Side-chain changes in a nanobody against a bacterial DUF3795 domain-containing protein

The surface this nanobody covers is made of several helices and neighbouring loops of a bacterial DUF3795 domain-containing protein. It mixes aromatic and aliphatic side chains with polar and charged ones.

Target sequence: MKQLIACCGLDCESCDARIATVKNDDELREKTAQKWSAMNNAPEITAATINCMGCRADGVKFAYCSDYCEIRKCVSGKGFNTCGDCDELDSCQIVGAVLQHAPGARENLM

Starting nanobody: QVQLVESGGGSVQAGGSLRLSCVASGDTAMISNMGWFRQAPGKEREGVAALNRYTGGTYYADSVKGRFTVSLDNAKNTVYLQMNSLKPEDTALYYCAAQLFIPHITEPREDLVYWGQGTQVTVSA

Structure prediction before any mutation:
Amino acid sequence: MKQLIACCGLDCESCDARIATVKNDDELREKTAQKWSAMNNAPEITAATINCMGCRADGVKFAYCSDYCEIRKCVSGKGFNTCGDCDELDSCQIVGAVLQHAPGARENLM
Amino acid sequence: QVQLVESGGGSVQAGGSLRLSCVASGDTAMISNMGWFRQAPGKEREGVAALNRYTGGTYYADSVKGRFTVSLDNAKNTVYLQMNSLKPEDTALYYCAAQLFIPHITEPREDLVYWGQGTQVTVSA
């Protein structure tokens, strides 16, 4: 579903934070918080903070995505739906890390 | 690609101070943490200090708490390590590291961590 493709091409349909929020699954919230806090050395990421309805959907977003994500800010500021609407996608250093490390993100933007 | 370049290493007598810098360039938007590791000859690489670029949260190894301070200039993509009260035990090659956070990637991956080439710190008695 294209509405669940994030601004950067990641697929929110499979995102554990979104799944936990939509299903109100506190066990998945806890598991997700444990993984994300460890990966980011960020003990402030707890089960209570794992809330997200999707990058481009209405509703709550994980705090990083709403407050800090430069990709989402760029897309919104240009009035695009996703980075796929941008002529500079192939050389972009804002979204470049996502396209390099996440299989399928580029294809999702097409 | 993220490139990390350390500077500021050198030789100092015990009790002295040094300030290390690390500049990140390239695809830096997804960097969530930057920090410092060190490796002395014949020892394993160990974490020294790290800083979360979004929250300002910090981590320090017990052996450096109270003596070392990590800080970050987000506008310059530069992490610093201020090292005070240096001891001969602090002698090591110091590496800058940057950790990427990409949502949906739920397991640690070595390709999500970038490393600099290191800068030598030598503390003489």
């Amino acid at each position: 579903m294209k509405q669940l493709i994030a601004c950067c091409g990641l697929d929110c349909e499979s995102c554990d934070a979104r799944i936990a929020t939509v299903k109100n699954d506190d066990e998945l919230r806890e598991k997700t918080a444990q993984k994300w806090s460890a990966m980011n050395n960020a003990p402030e990421i707890t089960a209570a903070t794992i809330n997200c309805m999707g990058c481009r959907a209405d509703g709550v977003k994980f705090a990083y995505c709403s407050d800090y994500c430069e990709i989402r800010k760029c897309v919104s500021g240009k009035g695009f739906n996703t980075c796929g609407d941008c002529d500079e996608l192939d050389s972009c250093q804002i979204v470049g890390a996502v396209l390099q490390h996440a299989p399928g993100a580029r294809e999702n933007l097409m | 690609q993220v490139q990390l370049v350390e500077s500021g290493g050198g030789s100092v007598q015990a009790g002295g101070s040094l300030r290390l810098s690390c500049v990140a360039s390239g695809d830096t938007a997804m960097i969530s943490n930057m920090g410092w590791f060190r490796q002395a000859p014949g020892k394993e690489r160990e974490g020294v200090a790290a800083l979360n670029r979004y929250t300002g949260g910090t981590y320090y190894a017990d052996s450096v708490k109270g003596r070392f301070t990590v800080s970050l200039d987000n506008a310059k993509n530069t992490v610093y390590l201020q090292m005070n009260s240096l001891k001969p035990e602090d002698t090591a090659l110091y590496y800058c590291a940057a950790q990427l956070f990409i949502p949906h990637i739920t397991e640690p991956r070595e390709d999500l961590v970038y490393w600099g080439q290191g800068t030598q710190v030598t503390v003489s008695a």

All structures and outcomes here are computed, so they may differ from what a binding experiment would show. Residues are numbered sequentially along each chain, and CDR1, CDR2 and CDR3 are the binder's variable loops. Every change is made in the binder, and each trial starts from and is compared with the baseline, the best design so far.

1. What follows from p.Leu100Val, at a CDR3 leucine that only grazes target Ala97 and His101? Prediction: The effect is neutral, and the baseline stays. Valine makes the same faint contacts, suggesting that leucine's extra carbon contributes little.

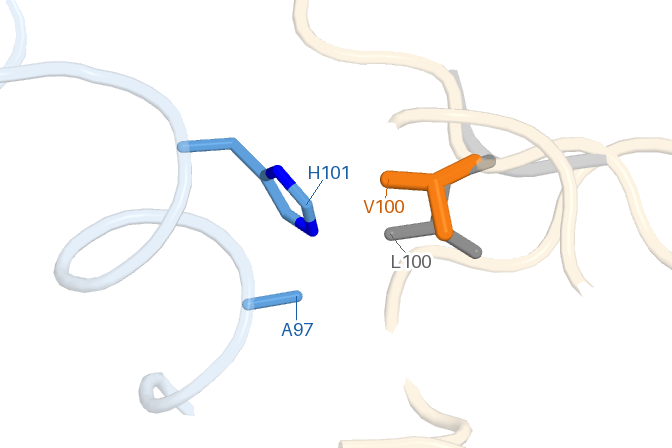
The p.Leu100Val change, with the old side chain gray, the new one orange, and target Ala97 and His101 blue. In every panel, a dashed line is a polar contact in that particular model; the discussion ignores those that don't recur across predictions.

2. CDR3 Gln99 brushes target Met39; how does p.Gln99Ile fare? Prediction: The effect is positive, and Ile99 joins the baseline. Isoleucine also scarcely reaches Met39, but binder Phe101 now packs against that residue, and binder Asn52 hydrogen-bonds to target Tyr64. The branched, nonpolar side chain may help indirectly by settling the loops.

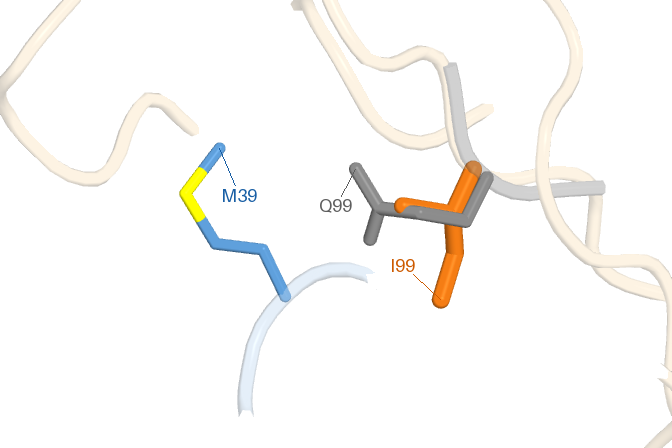
The p.Gln99Ile change beside target Met39.

3. CDR3 His104 rests against target Leu10, Asp11 and Cys15 and hydrogen-bonds to the Asp11 backbone; what does p.His104Val do? Prediction: A positive effect carries Val104 into the baseline. Valine contacts target Leu10, Ser14 and Cys15, while binder Thr106 gains packing and a hydrogen bond with target Asp16. A compact hydrophobic group seems to suit this patch well enough to offset the lost backbone bond.

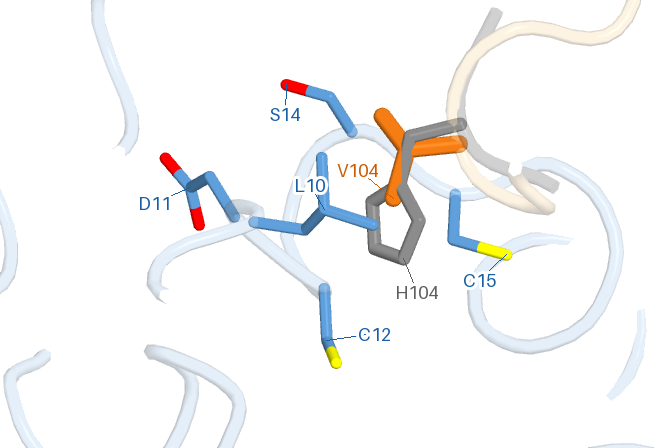
The p.His104Val change near target Leu10, Asp11, Ser14 and Cys15.

4. What comes of pairing p.Thr55Tyr with p.Ile105Phe, where CDR2 Thr55 skims target Glu44, Tyr64 and Tyr68, and CDR3 Ile105 skims target Met39, His101 and Ala102? Prediction: The pair is neutral and is not kept. Tyr55 lies against target Ala42, Glu44, Ile45 and Tyr68. Phe105 meets target His101 and Ala102, and its backbone hydrogen-bonds to Trp36. Both contacts gained in trial 2 disappear, which may cancel the benefit of the added rings.

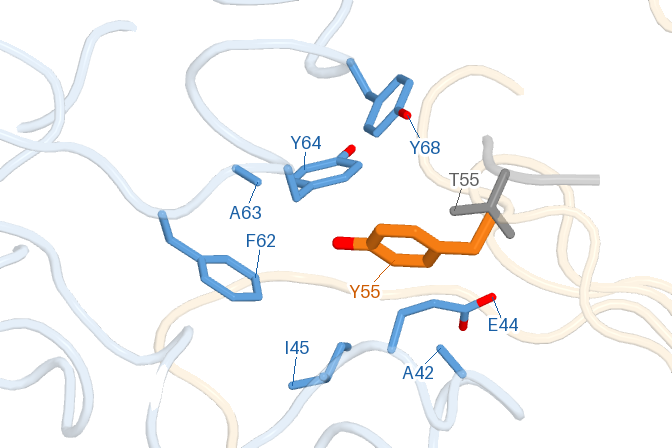
The p.Thr55Tyr change near target Ala42, Glu44, Ile45 and Tyr68.

5. CDR2 Tyr54 sits against target Tyr64 and Tyr68; what happens with p.Tyr54Val? Prediction: The effect is negative, so Tyr54 stays. Valine still contacts both tyrosines, but probably cannot match a ring's broad surface. Binder Thr106 also loses its hydrogen bond to target Asp16.

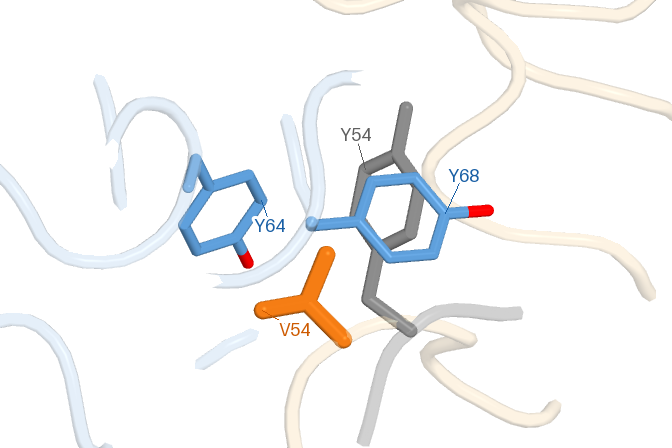
The p.Tyr54Val change with target Tyr64 and Tyr68.

6. How does p.Asn33Arg fare, given that CDR1 Asn33 contacts target Asn40 and hydrogen-bonds to its backbone? Prediction: The effect is strongly negative, and the baseline holds. Arginine bonds to the backbones of target Asn40 and Asn41 and forms a salt bridge with Glu44. However, binder Asn52 and Thr106 lose their bonds to target Asn40 and Asp16, and binder Phe101 leaves target Met39. The long side chain apparently gains contacts at the expense of the wider fit.

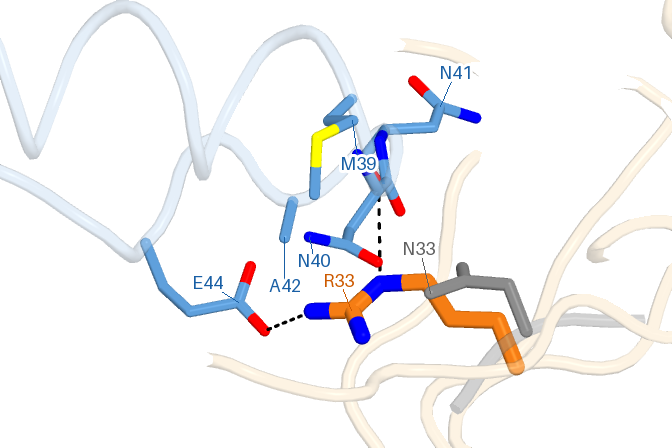
The p.Asn33Arg change near target Asn40, Asn41, Ala42 and Glu44.

7. Binder Ala29 contacts target Glu70 and Ile94, binder Asn33 bonds to target Asn40, and binder Val104 meets target Leu10, Ser14 and Cys15. What do p.Ala29Ser, p.Asn33Arg and p.Val104His do together? Prediction: Their effect is strongly negative, and none is retained. Ser29 adds hydrogen bonds with target Tyr64 and Ile94, Arg33 reaches target Asn41, and His104 recovers the bond to target Asp11. Binder Asn52 loses its bonds to target Asn40 and Tyr64. Trials 3 and 6 make His104 and Arg33 likely causes, while the role of Ser29 is unresolved.

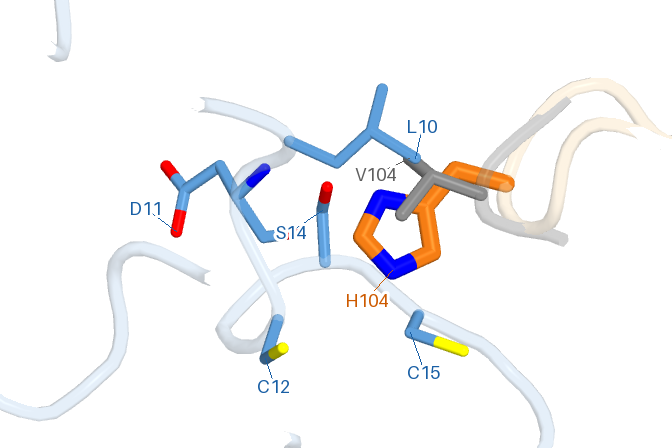
The p.Val104His change near target Leu10, Asp11, Cys12 and Cys15.

8. In CDR3, Ile99 grazes target Met39, Glu107 forms a salt bridge with target Lys35, and Tyr114 hydrogen-bonds to target Gln100 and His101. What results from p.Ile99Val, p.Glu107Pro and p.Tyr114Phe? Prediction: A neutral effect leaves the baseline in place. All three new residues make only faint contact, and binder Thr106 parts from target Asp16. The lost polar interactions may be dispensable or offset by something else; the contacts do not explain this tolerance.

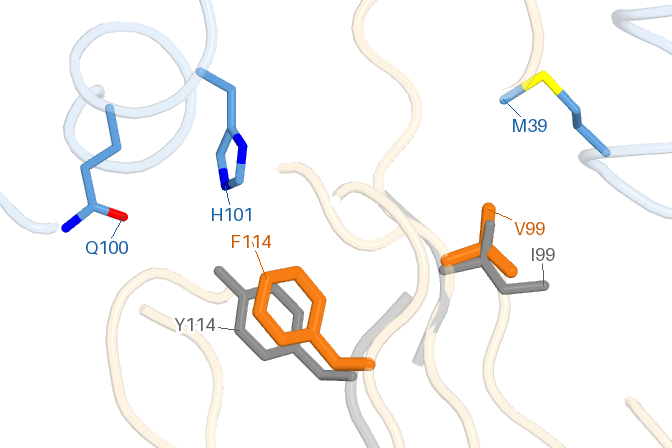
The p.Tyr114Phe and p.Ile99Val changes with target Met39, Gln100 and His101.

9. CDR1 Ser32 hydrogen-bonds to target Asn40, and CDR3 Asp111 holds target His101 through backbone and side-chain hydrogen bonds. How do p.Ser32Arg and p.Asp111Tyr fare? Prediction: The effect is strongly negative, and both are dropped. The binder can no longer be placed reliably on the target. Bulky replacements may disrupt these close polar contacts, but either change could be responsible.

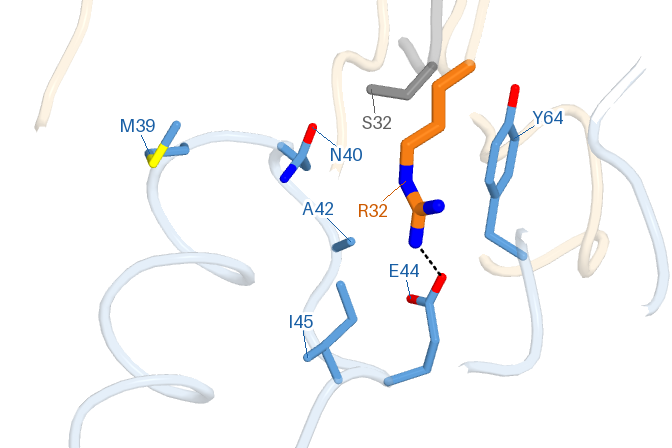
The p.Ser32Arg change near target Met39, Asn40, Glu44 and Tyr64.

10. What does p.Asp27Thr do where CDR1 Asp27 lies against target Gly96 and Ala97? Prediction: It is neutral and is not adopted. Threonine adds contact with target Gln93 and a hydrogen bond to Gln100, while binder Asp111 and Tyr114 lose bonds to target His101 and Gln100, respectively. The gains and losses plausibly balance.

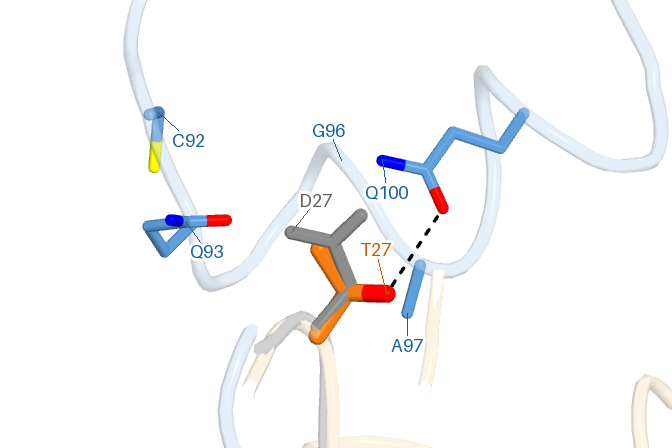
The p.Asp27Thr change beside target Gln93, Gly96, Ala97 and Gln100.

11. Binder Asn33 bonds to the backbone of target Asn40; what follows from p.Asn33Ser? Prediction: The effect is neutral, so the baseline is unchanged. Serine stays against target Asn40 and hydrogen-bonds to Asn41 instead, while binder Phe101 loses its packing with target Met39. The position seems to accommodate a small residue more readily than arginine.

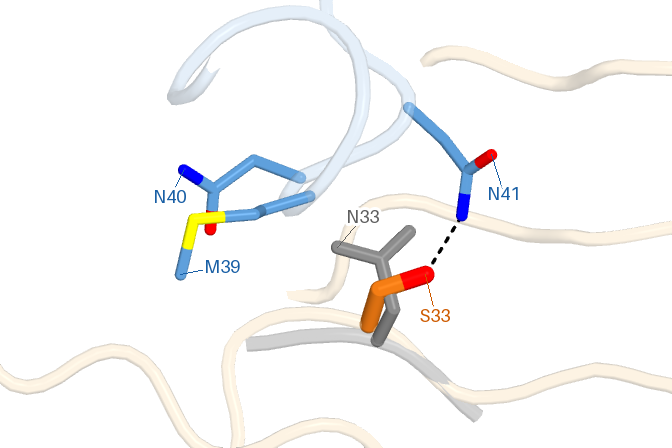
The p.Asn33Ser change with target Met39, Asn40 and Asn41.

12. In CDR3, Phe101 nestles among target Trp36, Met39, Asn40, Phe62 and Tyr64, Val104 covers the target's Leu10 patch, and Tyr114 bonds to target Gln100 and His101. What happens with p.Phe101Ile, p.Val104Leu and p.Tyr114Leu? Prediction: The combination is strongly negative and is discarded. No dependable bound arrangement emerges, so new contacts cannot be read. Removing two aromatic rings is a plausible cause, though no single change is isolated.

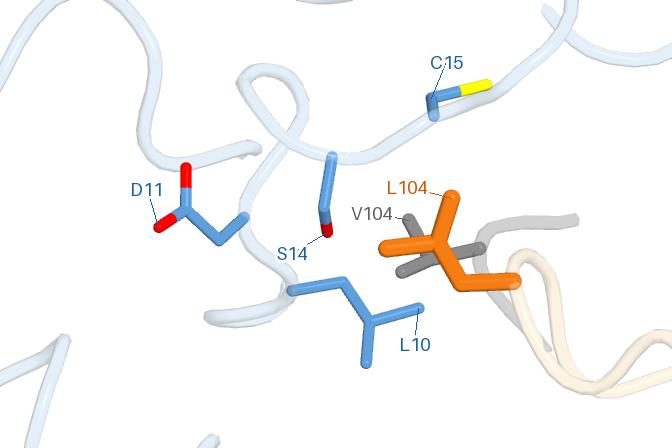
The p.Val104Leu change near target Leu10, Asp11, Ser14 and Cys15.

13. Binder Tyr54 leans on target Tyr64 and Tyr68; how does p.Tyr54Leu compare? Prediction: The effect is strongly negative, and Tyr54 remains. Leucine touches both rings, but the salt bridge from binder Arg53 to target Glu70 disappears, as do both contacts gained in trial 2. Together with trial 5, this suggests that a flat aromatic side chain fits here better than a branched aliphatic one.

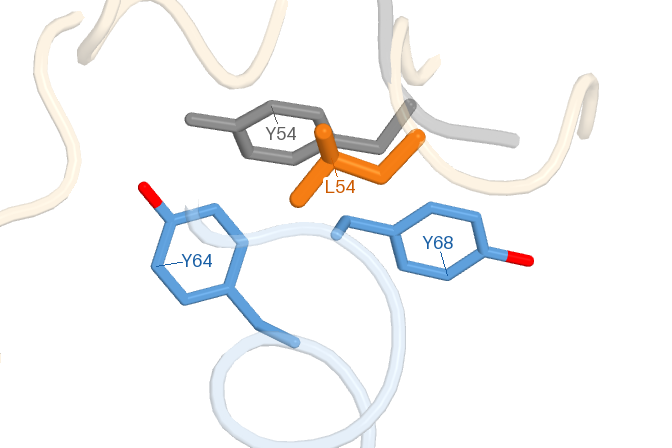
The p.Tyr54Leu change with target Tyr64 and Tyr68.

14. What comes of p.Tyr114Trp, where the binder's tyrosine rests on target His101 and bonds to both it and Gln100? Prediction: With a strongly negative effect, the change is rejected. Tryptophan keeps the packing but neither hydrogen bond. Despite some new contacts elsewhere, binder Asp27 leaves target Gly96 and Ala97, and binder Asn52 loses its bond to target Tyr64. Since phenylalanine also lacks tyrosine's bonds and is tolerated in trial 8, bulk is the likelier problem.

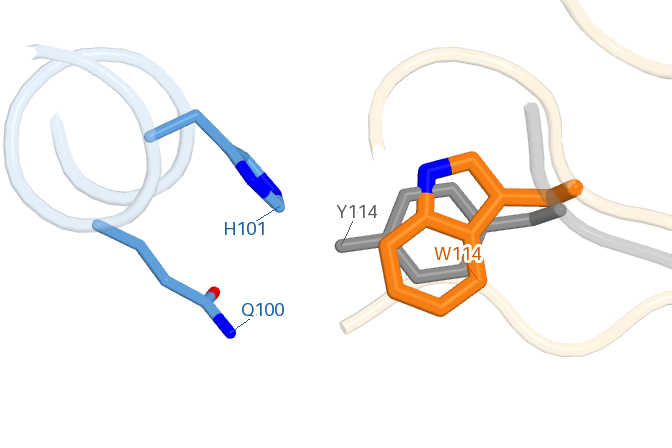
The p.Tyr114Trp change beside target Gln100 and His101.

15. Binder Asp27 contacts target Gly96 and Ala97, CDR2 Gly57 has no consistent partner, and CDR3 Thr106 touches target Trp36 and bonds to Asp16. What do p.Asp27Gln, p.Gly57Ser and p.Thr106Ser do? Prediction: The effect is positive, and all three enter the baseline. Gln27 extends to target Gln93, Ser106 hydrogen-bonds to target Trp36, and binder Ser57 and Thr55 both bond to target Glu44. Binder Pro108 gains target Met39, while binder Phe101 loses target Phe62. Better polar pairing may explain the gain, which belongs to the set as a whole.

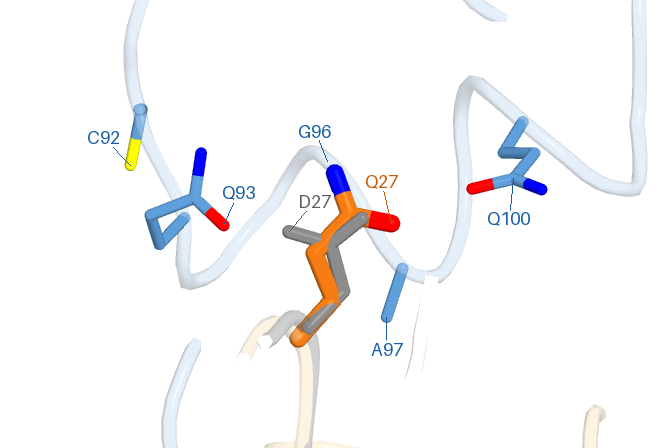
The p.Asp27Gln change beside target Gln93, Gly96, Ala97 and Gln100.

16. Binder Asn33 bonds to the backbone of target Asn40, and CDR2 Tyr59 lightly touches target Asn41. How do p.Asn33Val and p.Tyr59Arg fare? Prediction: Their effect is positive, and both join the baseline. Val33 rests on target Asn40 without the hydrogen bond, and Arg59 only brushes target Asn41. The backbone of binder Ser57 gains a bond to target Asn41, while binder Thr55 loses its bond to target Glu44. A compact residue at 33 may help, but the contacts do not clearly explain the gain or separate the two changes.

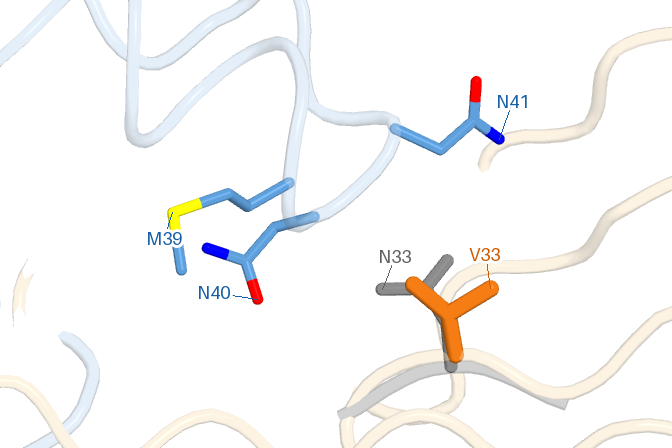
The p.Asn33Val change with target Met39, Asn40 and Asn41.

The best design overall is that of trial 16, carrying p.Asp27Gln, p.Asn33Val, p.Gly57Ser, p.Tyr59Arg, p.Gln99Ile, p.His104Val and p.Thr106Ser. It is predicted to be far better than the start, and its interface is modelled with confidence.

Final nanobody: QVQLVESGGGSVQAGGSLRLSCVASGQTAMISVMGWFRQAPGKEREGVAALNRYTGSTRYADSVKGRFTVSLDNAKNTVYLQMNSLKPEDTALYYCAAILFIPVISEPREDLVYWGQGTQVTVSA

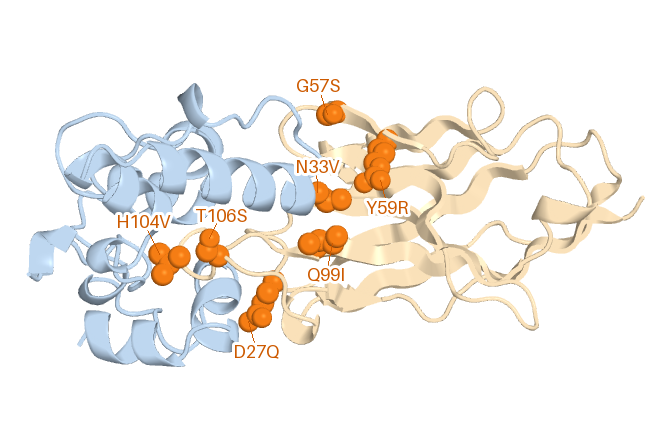
The final complex, with the target pale blue, the binder pale orange, and side chains that differ from the start as orange spheres.

Against this target, the predictions favor a binder with aromatic packing supported by polar contacts. Binder Tyr54 meets target Tyr64 and Tyr68, and binder Phe101, never changed alone, covers target Trp36, Met39, Asn40 and Tyr64. Binder Ser32 and Asn52 hydrogen-bond to target Asn40, binder Arg53 pairs with target Glu70, and binder Ile102, Arg109, Asp111, Leu112 and Tyr114 gather around target His101.

Elsewhere on the binder, they favor branched hydrophobic residues at 99 and 104, a compact side chain at 33, and a ring no larger than tyrosine's at 114. Gln27, Ser57 and Ser106 are supported only as a group, and Val33 and Arg59 only as a pair. They disfavor valine or leucine at 54, arginine at 33, tryptophan at 114, and bulky residues at 32 and 111 together. A new contact is best judged alongside whatever it displaces across the interface.